Sequence changes in a minibinder against a DUF1844 domain-containing protein

Target sequence: MSQEPSTKDEQLFIYLVGTFQSSAWVALGKAKNPMTDKIERNLDQASFYIDLLDMMQTKMKGNLTEYEEQVLINAVSDLKLNYIEEKKKPDESSEPEQETKQSSEDKSGEEE

Starting binder, 76 residues: SAFNEFLEQLLFDAFIAMENLRRMRKAGIDNKELIQFSKDFIYFVIDYVEEVAEDPTLIKYLKKLKRQLEEWEAQN

Here is the predicted structure of the unmutated complex.
Amino acid sequence: MSQEPSTKDEQLFIYLVGTFQSSAWVALGKAKNPMTDKIERNLDQASFYIDLLDMMQTKMKGNLTEYEEQVLINAVSDLKLNYIEEKKKPDESSEPEQETKQSSEDKSGEEE
Amino acid sequence: SAFNEFLEQLLFDAFIAMENLRRMRKAGIDNKELIQFSKDFIYFVIDYVEEVAEDPTLIKYLKKLKRQLEEWEAQN
Repeated sequence: MSQEPSTKDEQLFIYLVGTFQSSAWVALGKAKNPMTDKIERNLDQASFYIDLLDMMQTKMKGNLTEYEEQVLINAVSDLKLNYIEEKKKPDESSEPEQETKQSSEDKSGEEE
Repeated sequence: SAFNEFLEQLLFDAFIAMENLRRMRKAGIDNKELIQFSKDFIYFVIDYVEEVAEDPTLIKYLKKLKRQLEEWEAQN
């Protein structure tokens, strides 16, 4: 029980969370993709990074410093709220939109 | 293909790490272990993708990543 996290370990953990958080923001279309130089949404990819962070929060419960835990909670909360907002847009809407939208479909209704 | 999508994802993660290196330098952050971790990850991705990639688009991204890392290392 005498194992205390070092400042280095805390910095490494925060870096890892920030990396996945950045990847999620790119996938939500909120930041430019540094590989392609484009802004594009990929909600399946966003969901993957959010689920990864959520899994870390669950499996590491009780083994994080207070600071680490707070950073992770905030990251997951912010990303989930933004994911829900982005999922409401026409591209990802569930079945009801299909009936109303029959007469106004775009030329390129793309699934991903 | 699913394998090409995996390679594309791996390259994307390495580009994010490259952005992290740039941010740390711009902010004056001198955490040697964190910098080295980011570099090691990028080098691993470069070596692996270079060995297995056949898709010209992936090879183009790989070359961009290699150039960015070389340029970052040559600064200061």

The site on the target combines helical residues, including Gln11, Tyr15, Thr19 and Tyr49, with a loop running from Asn33 to Asp37. The binder's first helix lays Phe12, Phe15 and Ile16 against this loop and the adjoining helical surface. Its second helix covers target Tyr15, and its third reaches the loop through Tyr61 and Lys64.

All structures and mutational effects described here are computed predictions, not measurements. Mutations refer to the binder, and each variant is compared with the parent sequence, meaning the best design up to that point.

1. F15V/K64W is predicted to destabilize the complex severely. In the parent, binder Phe15 rests on target Pro34 and Met35, while binder Lys64 hydrogen-bonds to their backbone and forms a salt bridge with target Asp37. Valine has less reach than phenylalanine and tryptophan has no charge, so both holds on the loop may suffer. The variant yields no reliable pose in which to check this.

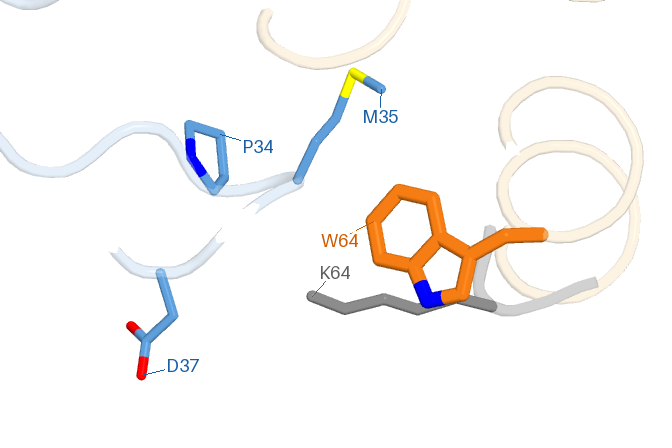
K64W beside target Pro34, Met35 and Asp37, with the old side chain gray, the new one orange and target residues blue. Here and below, any dashes link polar atoms that lie close in one sampled model; the text follows the consensus of the predictions, so the two can differ.

2. For E19I/L34D, predicted affinity is lower. Binder Glu19 originally lies against target Pro34, and Leu34, in the second helix, against target Tyr15. The new arrangement is uncertain, but a carboxylate is plausibly a poor substitute for leucine beside an aromatic ring.

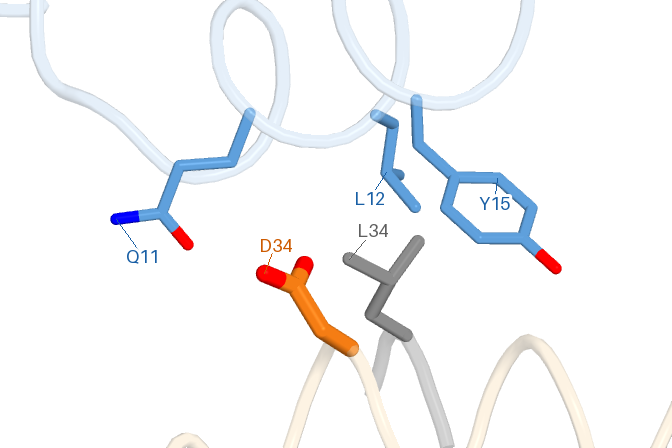
L34D with target Gln11, Leu12 and Tyr15.

3. L34I/Y61W leaves predicted affinity essentially unchanged. Binder Ile34 retains target Tyr15 and also reaches Gln11 and Leu12, while binder Trp61 covers target Met35 and Thr36 as tyrosine did. Binder Glu8 loses its contact with target Met35. These conservative exchanges appear tolerated, but neither is carried forward.

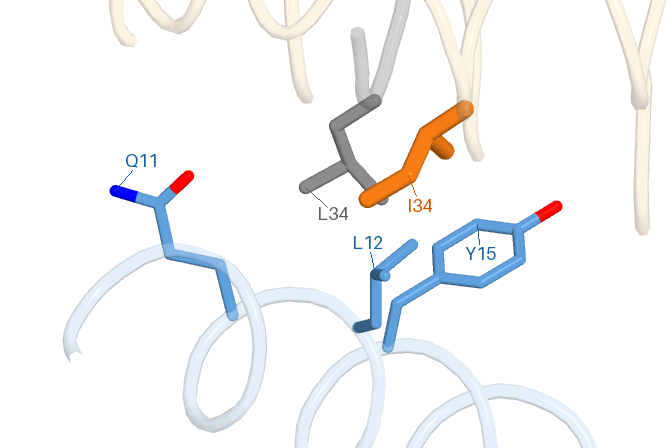
L34I with target Gln11, Leu12 and Tyr15.

4. The predicted effect of F12V/F15R is strongly negative. In the parent, binder Phe12 sits among target Ser23, Val26, Asn33 and Met35, with binder Phe15 on the loop alongside. No dependable pose emerges. Shrinking one ring and replacing the other with a charged group probably removes much of the nonpolar surface meeting the loop.

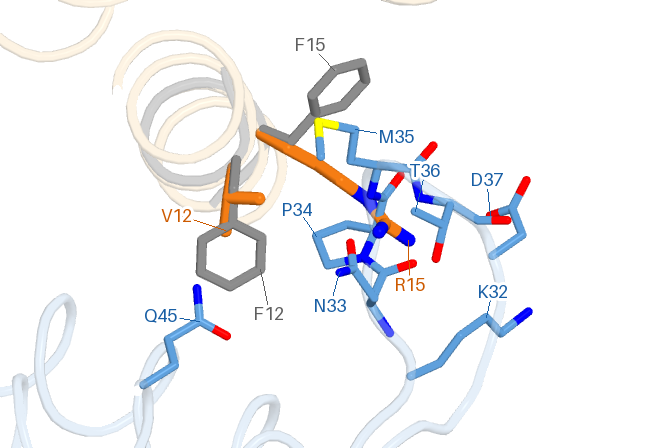
F12V/F15R laid onto the earlier design's pose, with target residues Lys32 to Asp37 and Gln45.

5. L34F/S38I scores below the parent. In the second helix, Phe34 keeps target Tyr15 and adds Leu12, while Ile38 replaces serine's hydrogen bond to target Tyr15 with nonpolar contact. Binder Gln9 also loses its hydrogen bond to target Gln45. The larger ring may fit awkwardly, although the contacts do not single out a cause.

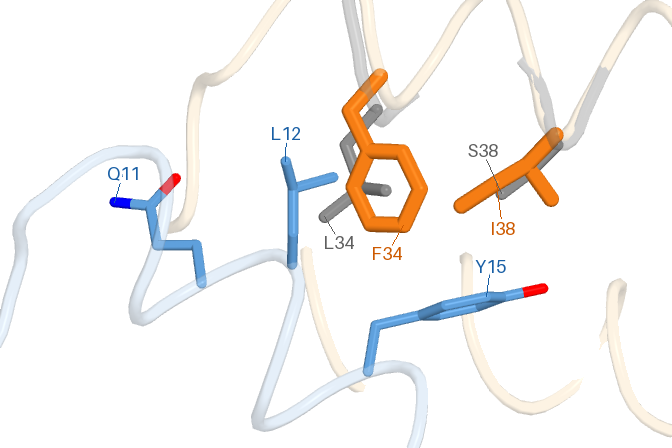
L34F/S38I with target Gln11, Leu12 and Tyr15, the old binder laid onto the new pose.

6. N20D/K64E is expected to hurt binding. Binder Asn20 lies against target Tyr15 and hydrogen-bonds to both it and Thr19, whereas aspartate keeps only the bond to Thr19. Binder Glu64 makes no persistent contact, and the bond from binder Gln9 to target Gln45 disappears. Lost packing on the tyrosine may matter, as may the charge reversal, since glutamate can neither pair with target Asp37 nor donate to backbone carbonyls.

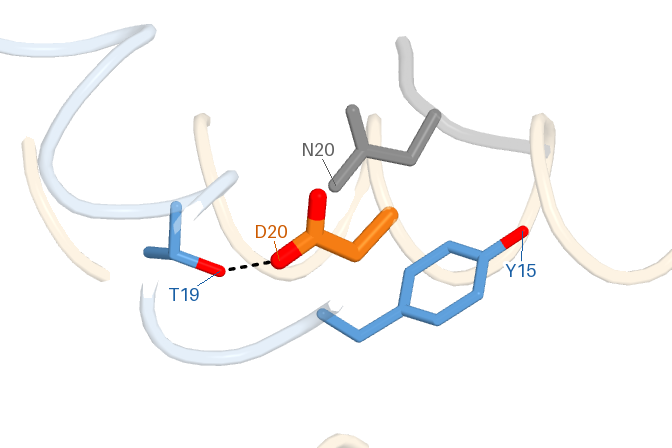
N20D with target Tyr15 and Thr19.

7. With F15V/F37S, predicted affinity falls sharply. The parent places binder Phe15 on target Pro34 and Met35, and binder Phe37 on target Tyr15. The smaller replacements presumably leave gaps in both patches, though the variant cannot be positioned with confidence.

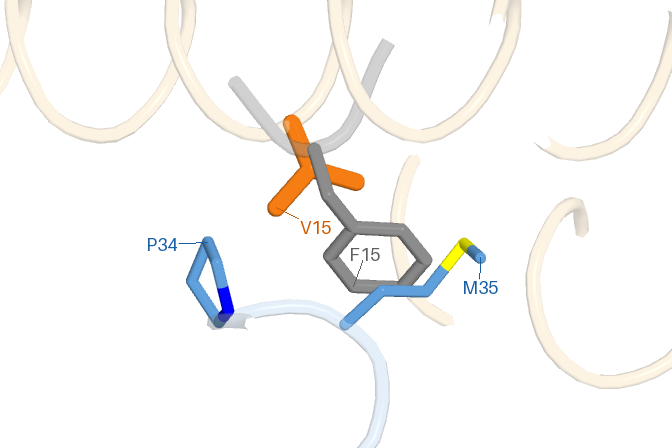
F15V with target Pro34 and Met35.

8. E19K/S38Y has a negative predicted effect. Binder Lys19 gives up glutamate's contact with target Pro34 and only grazes Lys32. Binder Tyr38 hydrogen-bonds to the backbone of target Tyr15 and to Thr19, and binder Gln9 gains packing against target Gln45. The added contacts do not translate into a better result, perhaps because tyrosine is bulky for a position previously filled by serine.

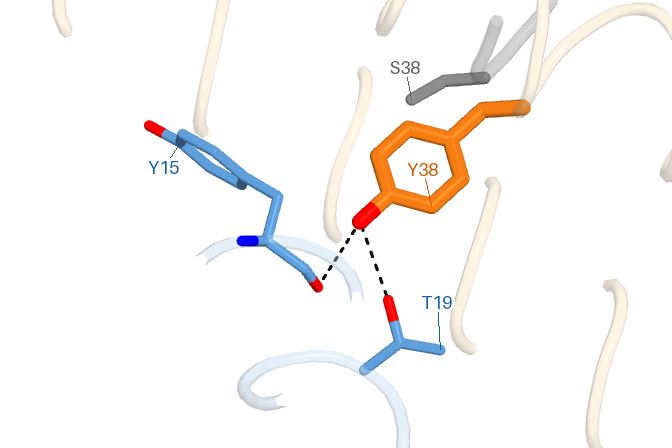
S38Y with target Tyr15 and Thr19.

9. E19K/R23T scores level with the parent and is not retained. Binder Lys19 again leaves target Pro34, brushing Ala31 and Lys32, while binder Thr23 loses arginine's marginal contact with target Ser22. Both first-helix positions appear peripheral. This also points tentatively to Tyr38 as the liability in the previous variant.

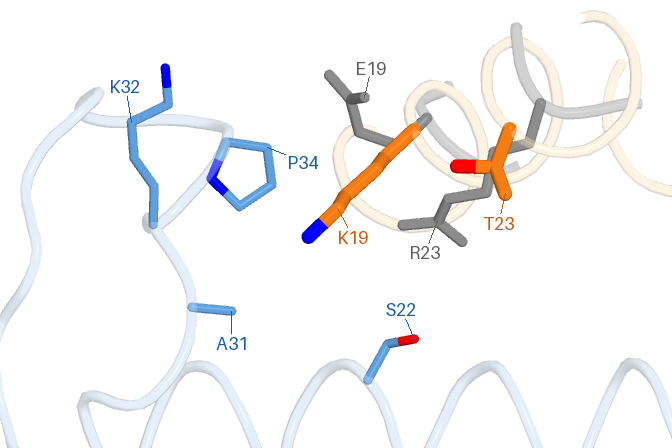
E19K/R23T with target Ser22, Ala31, Lys32 and Pro34.

10. F12Q/F15V is predicted to destabilize the complex greatly. It removes both first-helix rings that meet target Met35, and no trustworthy pose results. Glutamine's polar amide is probably ill suited to the space beside target Val26 and Met35, but the accompanying valine could also account for the decline.

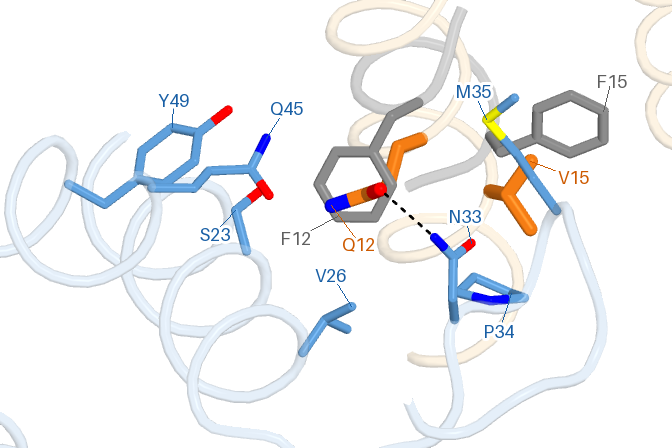
F12Q/F15V with target Ser23, Val26, Asn33, Pro34, Met35, Gln45 and Tyr49.

11. F12Y/E33Q lowers predicted affinity. Tyrosine adds a hydroxyl to the ring that binder Phe12 places among target Ser23, Val26, Asn33 and Met35. Glutamine neutralizes binder Glu33, which lies against target Lys8. A crowded hydroxyl or weaker charge attraction could be responsible, but the pose is too uncertain to distinguish them.

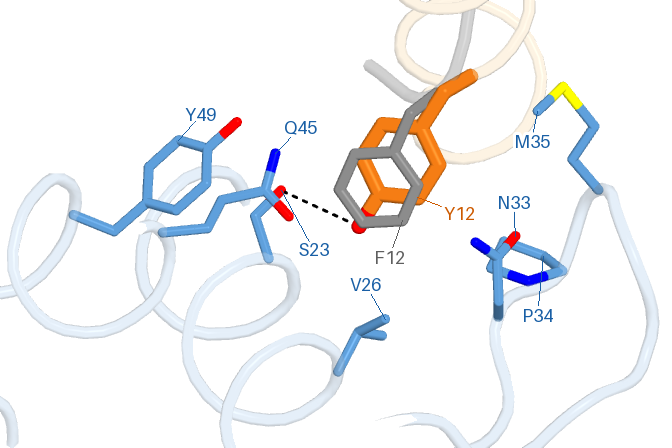
F12Y with target Ser23, Val26, Asn33, Pro34, Met35, Gln45 and Tyr49.

12. D13R/K64N scores far below the parent, with no well-defined pose. Arginine replaces binder Asp13, a hydrogen-bond partner of target Tyr49, with a long cation. Asparagine is shorter than binder Lys64 and cannot form its salt bridge with target Asp37. All three replacements of this lysine accompany a decline, suggesting that its reach and charge are useful.

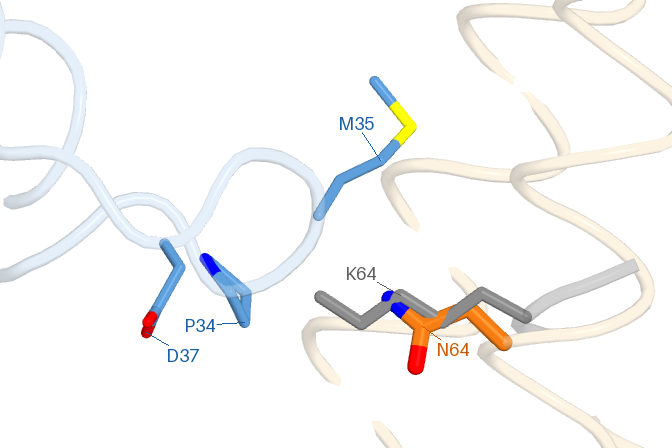
K64N with target Pro34, Met35 and Asp37.

13. For D13Y/N20Y, predicted affinity is higher. Binder Tyr13 preserves the hydrogen bond to target Tyr49 and adds packing on Tyr49 and Thr19. Binder Tyr20 stays against target Tyr15 but lacks asparagine's two hydrogen bonds. Elsewhere, binder Leu34 gains target Gln11 and binder Phe37 gains target Leu12, while the bonds from binder Gln9 to target Gln45 and from binder Lys64 to the target Pro34 backbone are lost. Broader aromatic packing on the target's helices seems to outweigh these losses, though neither tyrosine can be credited alone. Both enter the parent sequence.

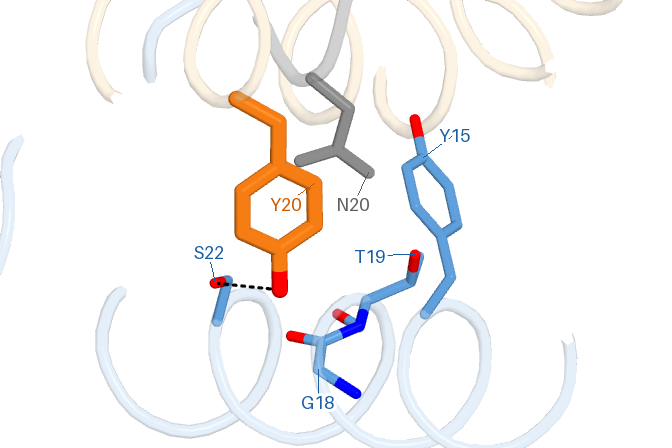
N20Y with target Tyr15, Gly18, Thr19 and Ser22.

14. F15W/N31S is expected to hurt binding considerably relative to the new parent. Binder Asn31, in a connecting loop, now makes only slight contact with target Gln11, so suspicion falls mainly on binder position 15. Tryptophan may be too large to sit on target Pro34 and Met35 as phenylalanine does, although there is no reliable pose to confirm it.

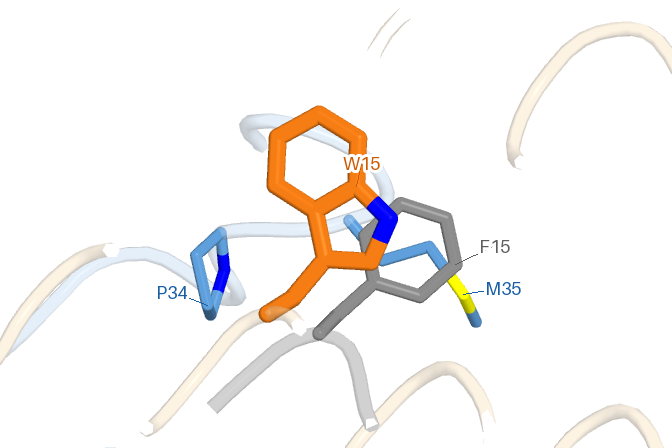
F15W with target Pro34 and Met35.

15. The predicted effect of F15L/I16L is large and negative. Binder Phe15 and Ile16 both contact target Pro34, with the isoleucine also reaching Thr19 and Ser22. The leucines keep this stretch hydrophobic, yet its placement becomes uncertain. Shape therefore seems to matter here, whether that of the flat ring, the branched isoleucine or both.

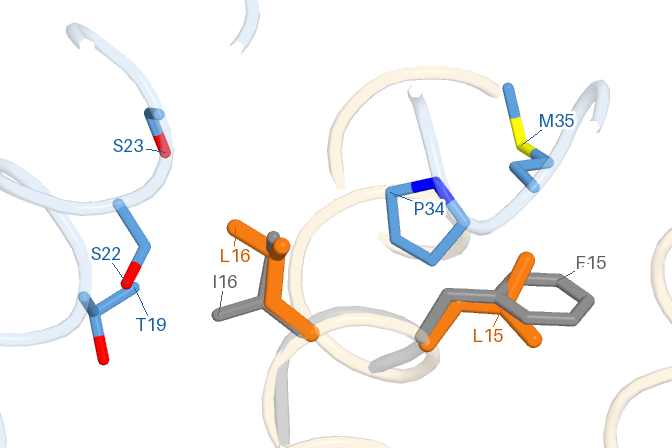
F15L/I16L laid onto the earlier design's pose, with target Thr19, Ser22, Ser23, Pro34 and Met35.

16. L11A/Y61V gives much lower predicted affinity. Binder Leu11 only skims target Met35, whereas binder Tyr61 covers both Met35 and Thr36. The variant has no convincing pose. Valine probably cannot span the two loop residues, and alanine may loosen the binder's own packing nearby.

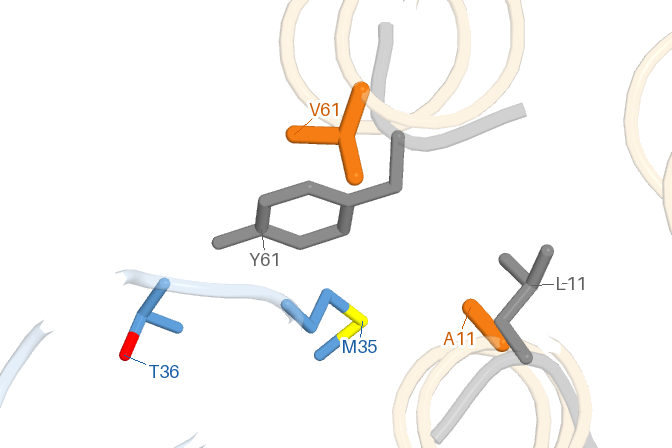
L11A/Y61V with target Met35 and Thr36.

17. E19V/Y61L is predicted to destabilize the complex markedly. Binder Val19 maintains the contact with target Pro34, but binder Leu61 touches only target Met35 and loses Thr36. Together with the tolerated tryptophan in variant 3, this suggests that position 61 needs a broad aromatic face, although a cost from Val19 is not excluded.

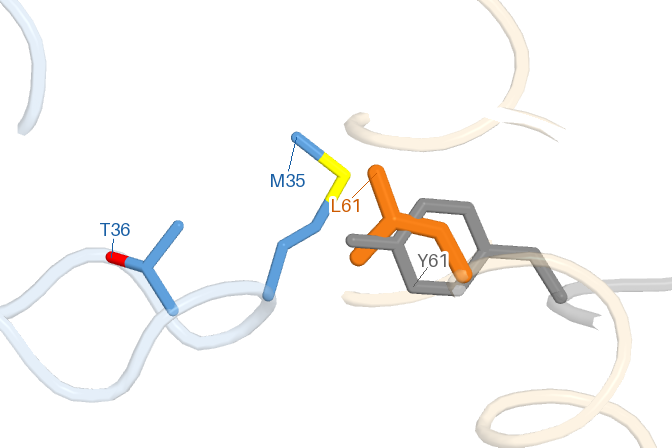
Y61L with target Met35 and Thr36.

18. A17Q/F37D scores below the parent. Binder Gln17 exchanges alanine's faint contact with target Tyr15 for a hydrogen bond to Thr19. Binder Asp37 forms a salt bridge with target Lys8 but abandons phenylalanine's packing on Leu12 and Tyr15. Binder Tyr13 also loses its bond to target Tyr49, and binder Ile16 its contact with target Thr19. The new polar interactions apparently fail to repay what is lost.

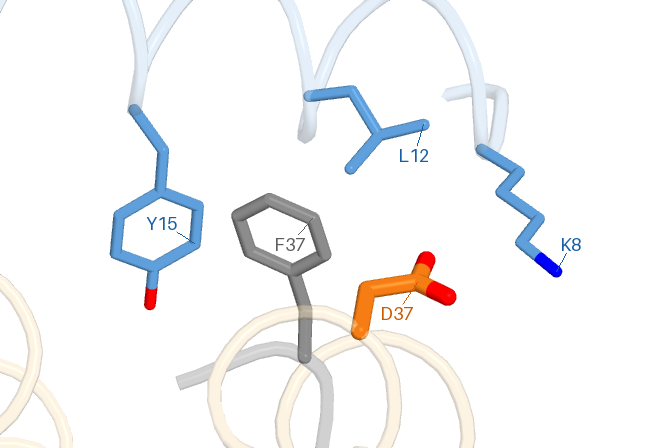
F37D with target Lys8, Leu12 and Tyr15.

19. E8R/S38I has a strongly positive predicted effect. Binder Arg8 lies against target Met35, as glutamate did, and binder Ile38 keeps contact with target Tyr15 while giving up serine's hydrogen bond. These contacts alone do not explain so large a gain. A positive charge may suit a loop bearing target Asp37 and Glu40, although Arg8 forms no salt bridge, and isoleucine may complement the tyrosine ring. S38I also appears in the unfavorable variant 5, with another partner and an earlier parent, so its own contribution remains unresolved. Both mutations are kept.

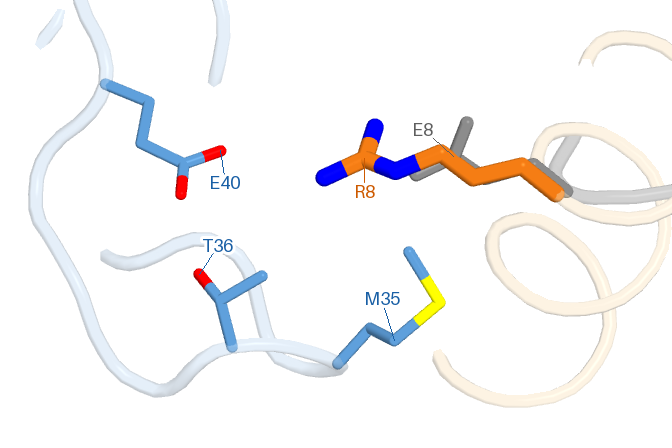
E8R with target Met35, Thr36 and Glu40.

The best design carries E8R/D13Y/N20Y/S38I. It scores far above the starting binder, and its interface is predicted with confidence.

Final sequence: SAFNEFLRQLLFYAFIAMEYLRRMRKAGIDNKELIQFIKDFIYFVIDYVEEVAEDPTLIKYLKKLKRQLEEWEAQN

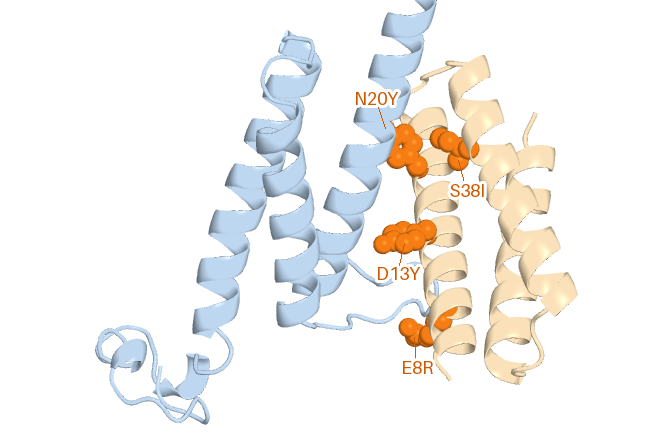
The whole final complex, with the target pale blue, the binder pale orange and side chains that differ from the start as orange spheres.

The predictions favor a binder that covers two patches of this target. At the loop around target Pro34 and Met35, they favor phenylalanine at binder positions 12 and 15, isoleucine at 16 and a large aromatic residue at 61. Binder Lys64 complements these by pairing with target Asp37 and hydrogen-bonding to the Met35 backbone, and the best design adds arginine at position 8.

On the target's helices, the favored arrangement surrounds Tyr15 with binder Tyr20, Phe37 and Ile38. Leucine or isoleucine at binder position 34 reaches target Gln11, and binder Glu33 pairs with target Lys8. Binder Tyr13 supplies both packing and a hydrogen bond at target Tyr49. Binder positions 19 and 23 appear less demanding.

The predictions disfavor replacing the loop-facing phenylalanines, shrinking binder position 61, removing the charge of Lys64, or putting aspartate at binder positions 20, 34 or 37. Because mutations are always tested in pairs, these preferences are inferences, but they suggest that well-fitted packing should not be traded for additional polar contacts.